Q: The target is a peptidoglycan-binding domain-containing protein from Streptomyces, and the binder is an antibody Fv.

Target: MSRGDQGPEVVELQQRLKEKWMYWGDLDGDYDRQVEDAVRQYQWENRIRTDRVGVYGPDTRRKLESETREP

Starting binder: VH: EVQLQESGPGLVKPGGSLSLSCAASGFTFSSYDMSWVRQTPERGLEWVAYISKKGSSTYAPSTVKGRFTVSRDNAKNTLYLQMNSLTSEDTAVYYCAAMDDDYPGAFAYWGQGTLVTVSS VL: DIQMTQSPASLSASVGDRVTITCRASENINYYLAWYQQKPGKSPKLLVYNIDSLLEGVPSRFSGSGSGTDFSLTISSLQPEDFATYYCQHAHYRPITFGSGTKLEIK

Modelled complex:
């Protein structure tokens, strides 16, 4: 998932990033700049270099899902 | 021109409550996350409340959690802060501040501040 | 909570001087570091975001730098309007916290 995506999977991402205190916005299902910045911060914190910066790819998803509760 | 105008100054006794408001103009209010920041000479600047653009996500730090409640009315371009169980440590100038996504995590626009005094 | 330690607490300088104000975070912060200017009786004004990005309209004599825990605001040639108190601020983790401020005075 990346900038411009919409839907229930983006809501789940927002909820998981909120649990990590990296996303502060509405749970509205919009992968906007605020979500992109939160994903970028998560990747930097966890040294995830295999996914594109700011893109919620397979490695970023695996790590974030391992640390957070399913909404 | 971006303008943020806090409600006028407030005087309240310890244990009391006070509601602040902040009227916004000159920008699309619903497009901005909003915060309340307070300031004293002794403690400096302190972030005390946050609310997301649509109001579905809020935050208050532990110093005021459970006592301060932030809300917004996007139809009225107004930010609110409900302050309960006030003590003399809550005496400060209170600013409303707008957070612009172009400047992540920063406070792009500030009101002029309103003094809240908690005194017997 | 991340503590932001500013130094010096106050600084006297002359117009034309190069001044540097420092800010140290109690733990590594990424890129969410901002600087504000506040004049007496006024609200803070955002100068720098993301460590080294200047807001539009901020004079080019201001620059931010740093990484990890150590950050600086530099004014390359001090002007009369630059005498104010300067604050750093992080947004790496909640709560957002500010430094204690550096008061810059004219001599």
């Amino acid at each position: 998932m990346s900038r411009g995506d919409q839907g229930p999977e983006v809501v789940e991402l927002q909820q998981r990033l909120k649990e990590k205190w990296m996303y502060w916005g509405d749970l509205d299902g919009d992968y906007d700049r605020q979500v992109e910045d939160a994903v970028r911060q998560y990747q930097w914190e966890n040294r995830i270099r295999t996914d594109r910066v700011g893109v919620y790819g397979p490695d970023t998803r695996r790590k974030l899902e391992s640390e957070t509760r399913e909404p | 021109e971006v303008q943020l105008q806090e409600s006028g100054p407030g005087l309240v006794k310890p244990g009391g409550s006070l509601s602040l408001s902040c009227a916004a103009s000159g920008f699309t209010f619903s497009s901005y996350d909003m915060s309340w920041v307070r300031q004293t000479p002794e403690r400096g600047l302190e972030w005390v409340a946050y609310i997301s653009k649509k109001g579905s996500s809020t935050y208050a730090p532990s110093t005021v959690k459970g006592r301060f409640t932030v809300s917004r009315d996007n139809a009225k371009n107004t930010l609110y802060l409900q302050m309960n169980s006030l003590t003399s440590e809550d005496t400060a100038v209170y600013y409303c501040a707008a957070m612009d996504d172009d400047y992540p995590g920063a406070f792009a626009y500030w009101g002029q501040g309103t003094l809240v005094t908690v005194s017997s | 909570d991340i503590q932001m330690t500013q130094s010096p607490a106050s600084l006297s300088a002359s117009v034309g001087d190069r001044v540097t104000i420092t800010c140290r975070a109690s733990e590594n912060i990424n890129y969410y570091l901002a600087w504000y200017q506040q004049k007496p009786g006024k609200s803070p004004k955002l100068l720098v975001y993301n460590i080294d990005s200047l807001l539009e309209g901020v004079p080019s004599r201001f620059s931010g730098s740093g990484s990890g825990t150590d950050f600086s605001l530099t004014i390359s040639s001090l002007q009369p309007e630059d005498f104010a108190t300067y604050y750093c601020q992080h947004a790496h983790y909640r709560p957002i916290t500010f430094g204690s401020g550096t008061k810059l005075e004219i001599k």

Where do they meet?

A: The site spans the target's Lys18, a loop region from Trp21 to Asp32, and a helical stretch from Arg33 to Glu45. Binder residues are labelled HC or LC, for heavy or light chain, and numbered sequentially along each; unlabelled residues are the target's. All structures and outcomes here are model predictions, untested by experiment.

Q: The first step puts glycine in place of LC Asn30, which rests on Trp44, and threonine in place of LC Tyr31, which lies against Arg40 and hydrogen-bonds to it. Would that hurt binding?

A: No, likely no real effect, so the starting design remains the current lead. Both positions lose nearly all contact, suggesting that these interactions contribute little in this design.

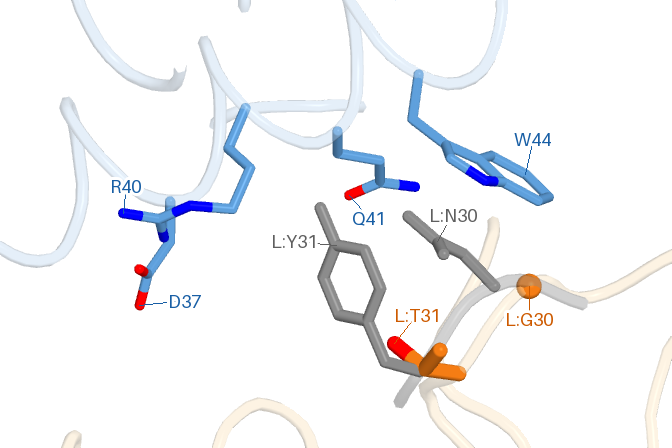
Glycine at LC 30 and threonine at LC 31 near Arg40 and Trp44, with old side chains gray, new ones orange and target residues blue. In every panel, a dashed line is a polar contact in that particular model; the text counts only contacts that most of the models share.

Q: HC Asp102 forms a salt bridge with Arg33. What is tyrosine in its place likely to do to binding?

A: Likely diminish it. The variant cannot be placed reliably, so the explanation is tentative, but a neutral ring cannot supply the charge that pairs with arginine.

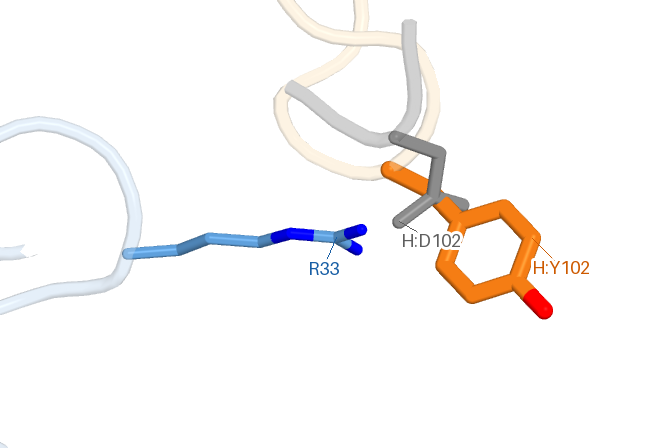
Tyrosine in place of HC Asp102, with Arg33.

Q: Take phenylalanine in place of HC Pro104, which grazes Asp37, and lysine in place of LC Arg94, which lies against Trp21 and Trp24. Should this bind worse than the current lead?

A: No, about the same is predicted, and neither is kept. The phenylalanine rests on Asp37, and LC Tyr31 loses its hydrogen bond to Arg40. Lysine retains both tryptophan contacts, plausibly because it too is long and positive.

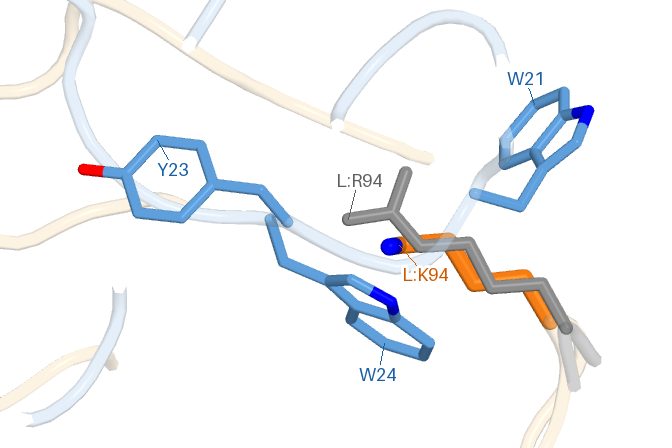
Lysine in place of LC Arg94, with Trp21 and Trp24.

Q: LC Tyr32 sits against Gln41. With isoleucine in its place, would binding get stronger?

A: Yes, it is predicted to, and this becomes the current lead. Isoleucine still touches Gln41, while LC Asn30 gains a hydrogen bond to it and LC Tyr31 settles against Gln41 and Trp44. The smaller side chain may let CDR-L1 sit closer, outweighing lost light-chain hydrogen bonds to Arg40, Gln41 and Glu45.

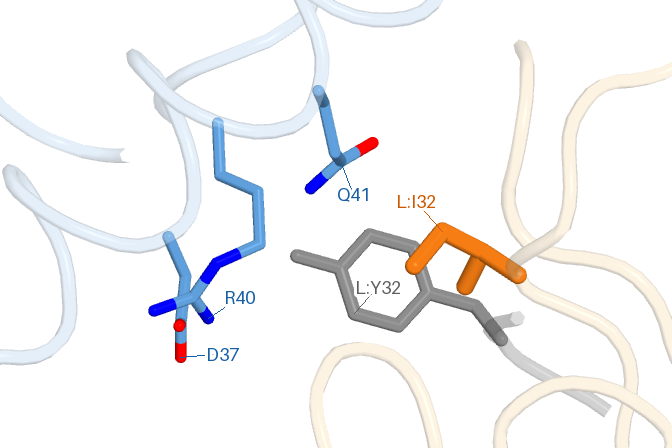
Isoleucine in place of LC Tyr32, with Arg40 and Gln41.

Q: HC Asp101 lies near the similarly charged Asp32. Can a variant with tyrosine in its place out-bind the current lead?

A: No, it is predicted to fall short. The tyrosine lies against Arg33 and hydrogen-bonds to Gln34, and HC Lys53 gains a salt bridge with Asp32. However, HC Lys53 loses its backbone hydrogen bond to Asp26, and LC His92 slips off Glu45. Those losses may outweigh the relief of repulsion.

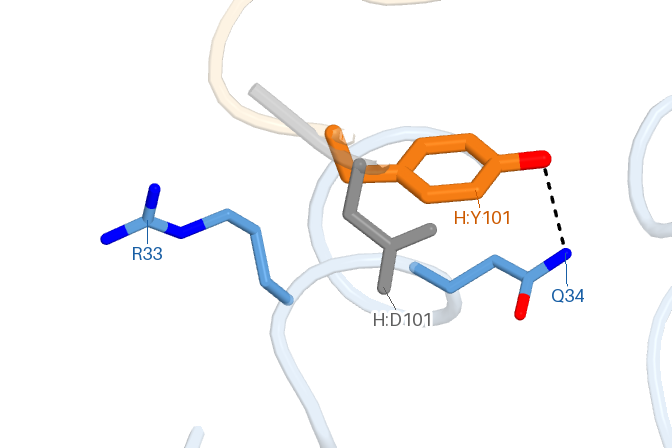
Tyrosine in place of HC Asp101, with Arg33 and Gln34.

Q: HC Pro104 now rests on Asp37. Is it correct that methionine in its place outperforms the current lead?

A: No, it is expected to underperform. Methionine keeps that contact, but LC Asn30 and LC Ile32 disengage from Gln41. The cost seems to lie in disturbing the newly seated CDR-L1.

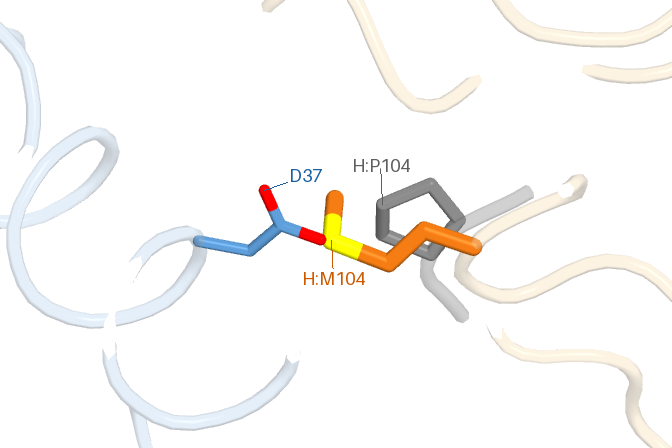
Methionine in place of HC Pro104, with Asp37.

Q: Would serine in place of LC Tyr31, now against Gln41 and Trp44, hurt binding?

A: Yes, it is predicted to hurt badly. Serine makes no lasting contact, and LC Asn30 and LC Ile32 lose Gln41. The ring was dispensable in the first step, but with isoleucine beside it, it appears to anchor the loop.

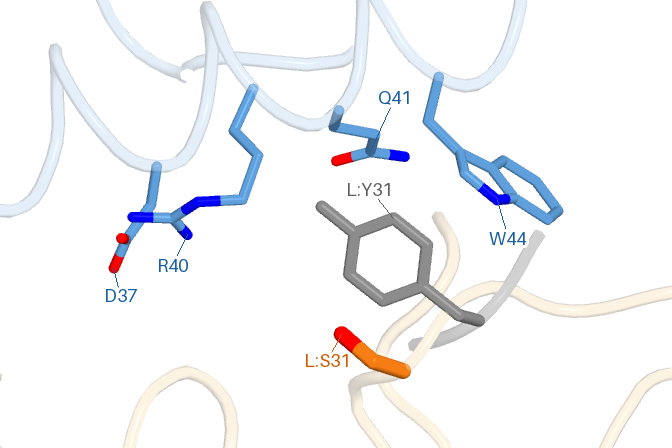
Serine in place of LC Tyr31, with Gln41 and Trp44.

Q: HC Gly55 skims Asp26, and LC Ile96 sits against Trp24. What are phenylalanine and glutamine in their respective places likely to do to binding?

A: Likely diminish it sharply. No dependable structure emerges. Either bulk in the CDR-H2 turn or polarity against Trp24 could be responsible.

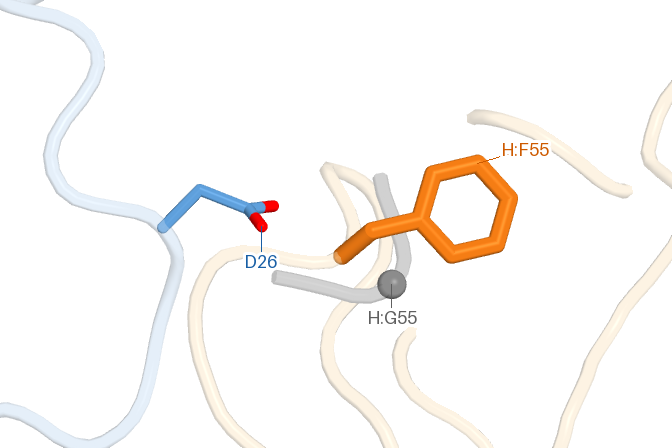
Phenylalanine in place of HC Gly55 near Asp26, with the variant overlaid on the earlier design's pose.

Q: Should arginine alone in place of HC Gly55, beside Asp26, bind worse than the current lead?

A: Yes, far worse by prediction, with the binding arrangement uncertain. A positive charge might seem to suit Asp26, but this turn may not tolerate a side chain here.

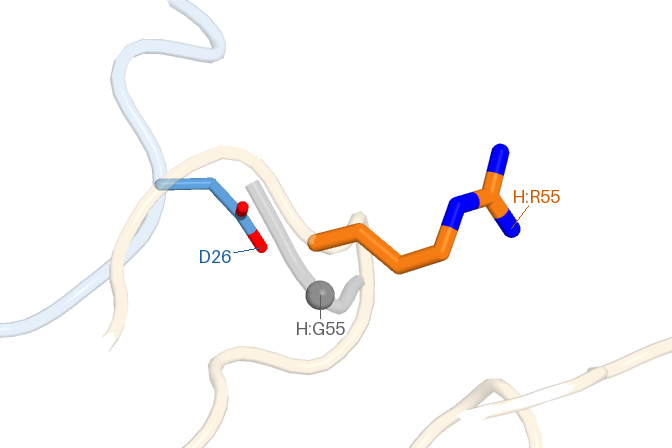
Arginine in place of HC Gly55, with Asp26.

Q: HC Ser57 hydrogen-bonds to Lys18 and the backbone of Trp24. With glutamine in its place, would binding get stronger?

A: Yes, much stronger in the model, making this the current lead. Glutamine keeps the Lys18 bond and lies along Gly25 and Leu27, while HC Ser52 closes against Asp26. Its greater length probably adds snug contact without sacrificing a polar tip, although both this position and HC Tyr50 give up bonds to the Trp24 backbone.

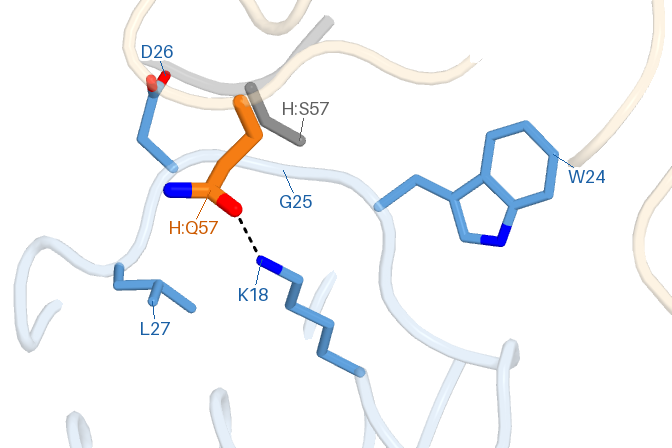
Glutamine in place of HC Ser57, with Lys18, Gly25 and Leu27.

Q: HC Lys53 hydrogen-bonds to Gln34 and, through its backbone, to Asp26; LC Ile32 touches Gln41. Can tyrosine and alanine in their respective places out-bind the current lead?

A: No, the pair is predicted to fall far short, and its placement is unresolved. Losing a positive charge near an acidic patch could matter, as could shrinking the Gln41 contact; the effects cannot be separated.

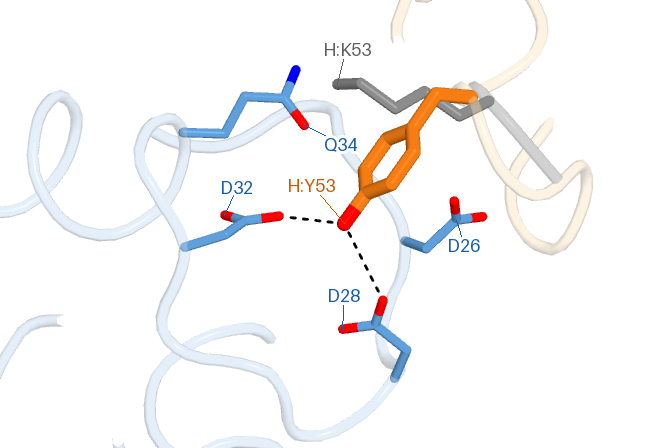
Tyrosine in place of HC Lys53, with Asp26, Asp32 and Gln34.

Q: HC Ser52 nestles against Gly25 and Asp26, hydrogen-bonding to the latter. Is it correct that histidine in its place outperforms the current lead?

A: No, it is expected to underperform by a wide margin. There is no trustworthy structure, but a ring probably overfills a space suited to a small hydroxyl.

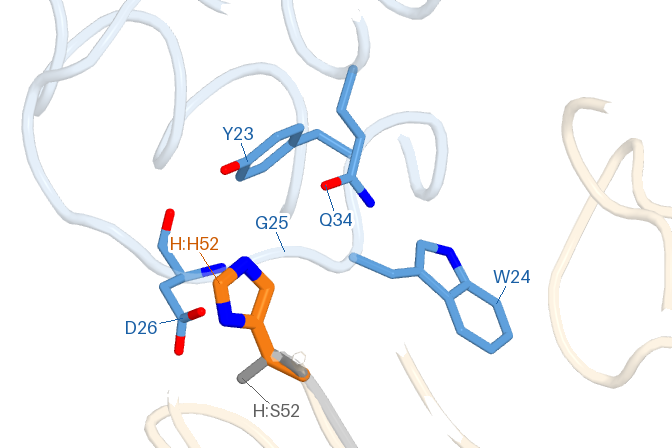
Histidine in place of HC Ser52 near Gly25 and Asp26, with the variant overlaid on the earlier design's pose.

Q: Would tyrosine in place of LC His92, which hydrogen-bonds to Glu45, hurt binding?

A: Yes, it is predicted to hurt. The tyrosine loses that bond and only brushes Trp21 and Gln34. LC Tyr31 leaves Gln41 and Trp44, and LC Ile32 leaves Gln41. In these surroundings, the larger ring seems to shift the light chain.

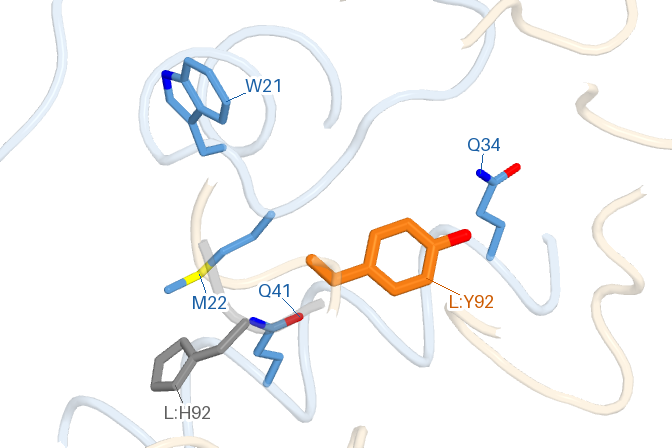
Tyrosine in place of LC His92 with Trp21, Gln34 and Gln41, the old binder overlaid on the new pose.

Q: LC Tyr31 lies against Gln41 and Trp44 and now hydrogen-bonds to the Gln41 backbone. What is histidine in its place likely to do to binding?

A: Likely diminish it greatly. Histidine finds no stable contact, and packing on Trp24, Asp37 and Gln41 is lost elsewhere. Like serine, it probably lacks tyrosine's reach.

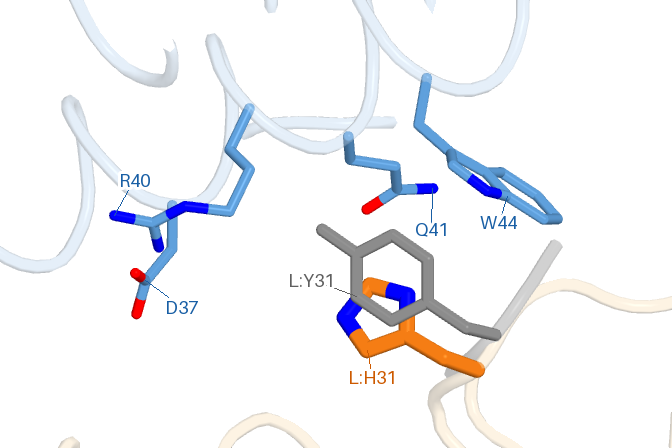
Histidine in place of LC Tyr31, with Gln41 and Trp44.

Q: Consider lysine in place of HC Ser56, which hydrogen-bonds to Asp26 through side chain and backbone, and arginine in place of HC Asp102, the partner of Arg33. Should this bind worse than the current lead?

A: Yes, far worse is expected, though the geometry is uncertain. Lysine removes a close-fitting hydroxyl and arginine faces Arg33 with like charge, so either could be the cause.

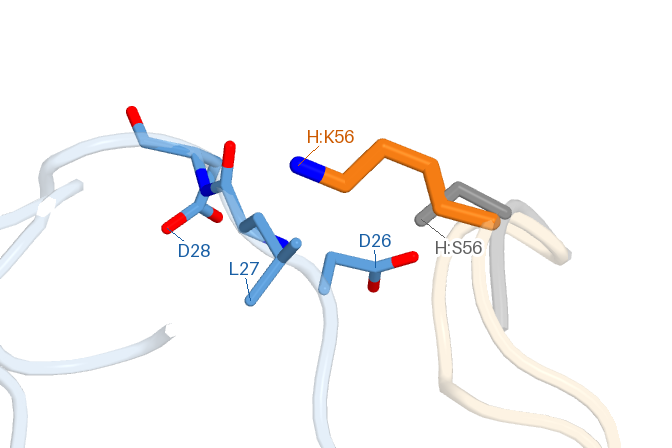
Lysine in place of HC Ser56 near Asp26 and Asp28, with the variant overlaid on the earlier design's pose.

Q: With serine in place of HC Gly55, at the edge of Asp26, would binding get stronger?

A: No, it is predicted to weaken considerably. Serine skims Asp26 just as glycine does, so contacts do not explain this. Since arginine also fares badly, the turn may need a backbone shape that only glycine adopts easily.

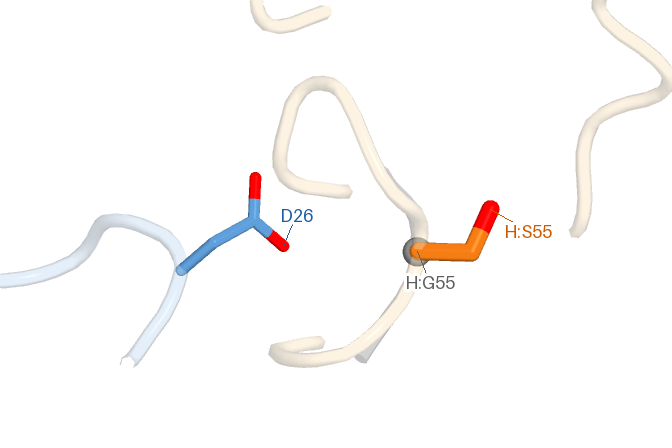
Serine in place of HC Gly55, with Asp26.

Q: Take tyrosine in place of LC His92, the partner of Glu45, with asparagine in place of LC Pro95, which has no consistent target contact. Can this out-bind the current lead?

A: Yes, the prediction says it can, and both mutations carry forward. The tyrosine now lies against Trp24 and Gln41, while the asparagine only brushes Trp24. Because the tyrosine alone is unfavorable, replacing proline may free CDR-L3 to seat the ring. Asparagine's effect by itself is unknown.

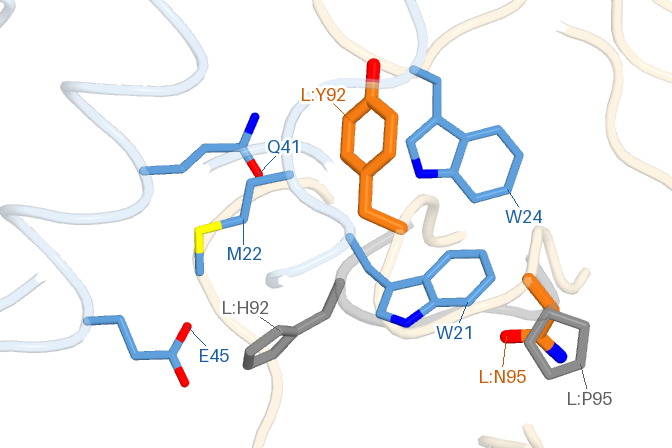
Tyrosine at LC 92 and asparagine at LC 95, with Trp24, Gln41 and Glu45.

Q: HC Asp33 hydrogen-bonds to Gln34. Is it correct that glutamine in its place outperforms the current lead?

A: No, predicted performance is on par, so aspartate stays. Glutamine keeps the bond and adds packing. HC Tyr50 gains a bond to Gln34, HC Lys53 trades Gln34 for Asp32, and LC Tyr92 leaves Gln41. These changes appear to cancel.

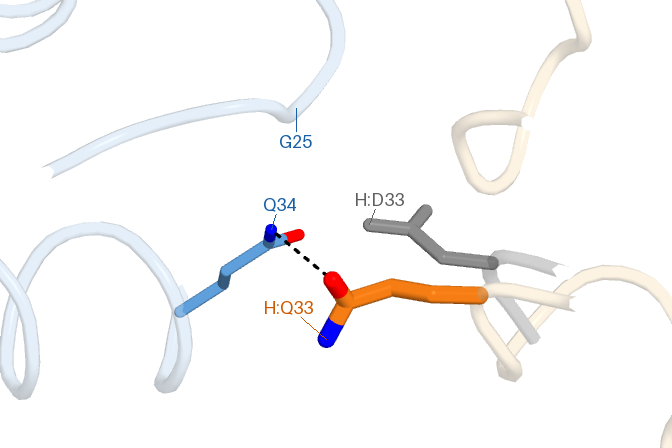
Glutamine in place of HC Asp33, with Gln34.

Q: Which design is best overall?

A: The one with HC Gln57, LC Ile32, LC Tyr92 and LC Asn95. It is predicted to bind far better than the starting design, with a confidently modelled interface.

Final binder: VH: EVQLQESGPGLVKPGGSLSLSCAASGFTFSSYDMSWVRQTPERGLEWVAYISKKGSQTYAPSTVKGRFTVSRDNAKNTLYLQMNSLTSEDTAVYYCAAMDDDYPGAFAYWGQGTLVTVSS VL: DIQMTQSPASLSASVGDRVTITCRASENINYILAWYQQKPGKSPKLLVYNIDSLLEGVPSRFSGSGSGTDFSLTISSLQPEDFATYYCQHAYYRNITFGSGTKLEIK

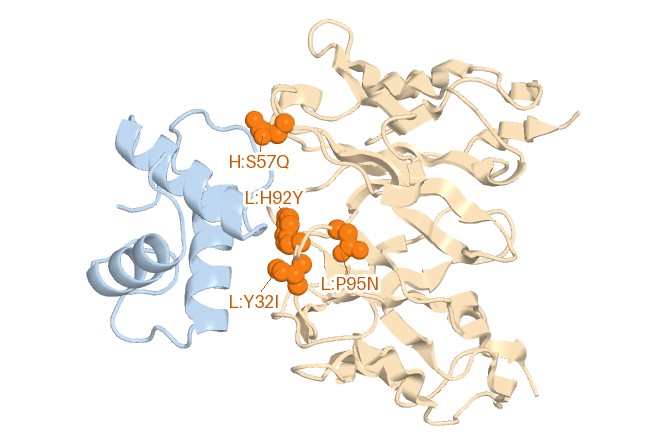
The final complex, with the target pale blue, the binder pale orange and side chains that differ from the start as orange spheres.

Q: What does this target want from a binder?

A: The predictions favor a compact CDR-H2 around Asp26, with serines at HC 52 and 56, glycine at HC 55, lysines at HC 53 and 54 toward Gln34 and Asp28, and a long, polar glutamine at HC 57 reaching Lys18. Arg33 suits an acidic partner at HC 102, while Gln34 accepts aspartate or glutamine at HC 33.

Trp21 and Trp24 are covered by aromatic or long side chains, including HC Trp47, HC Tyr50, HC Tyr59, LC Arg94 and LC Ile96. Around Gln41 and Trp44, the predictions favor tyrosine at LC 31 beside isoleucine at LC 32, and tyrosine at LC 92 when paired with asparagine at LC 95.

They argue against replacing HC Gly55, crowding HC 52, removing the charge at HC 102, or shortening LC 31 once isoleucine is beside it. Larger side chains at HC 101 and 104 bring no predicted gain, apparently because they disturb contacts elsewhere.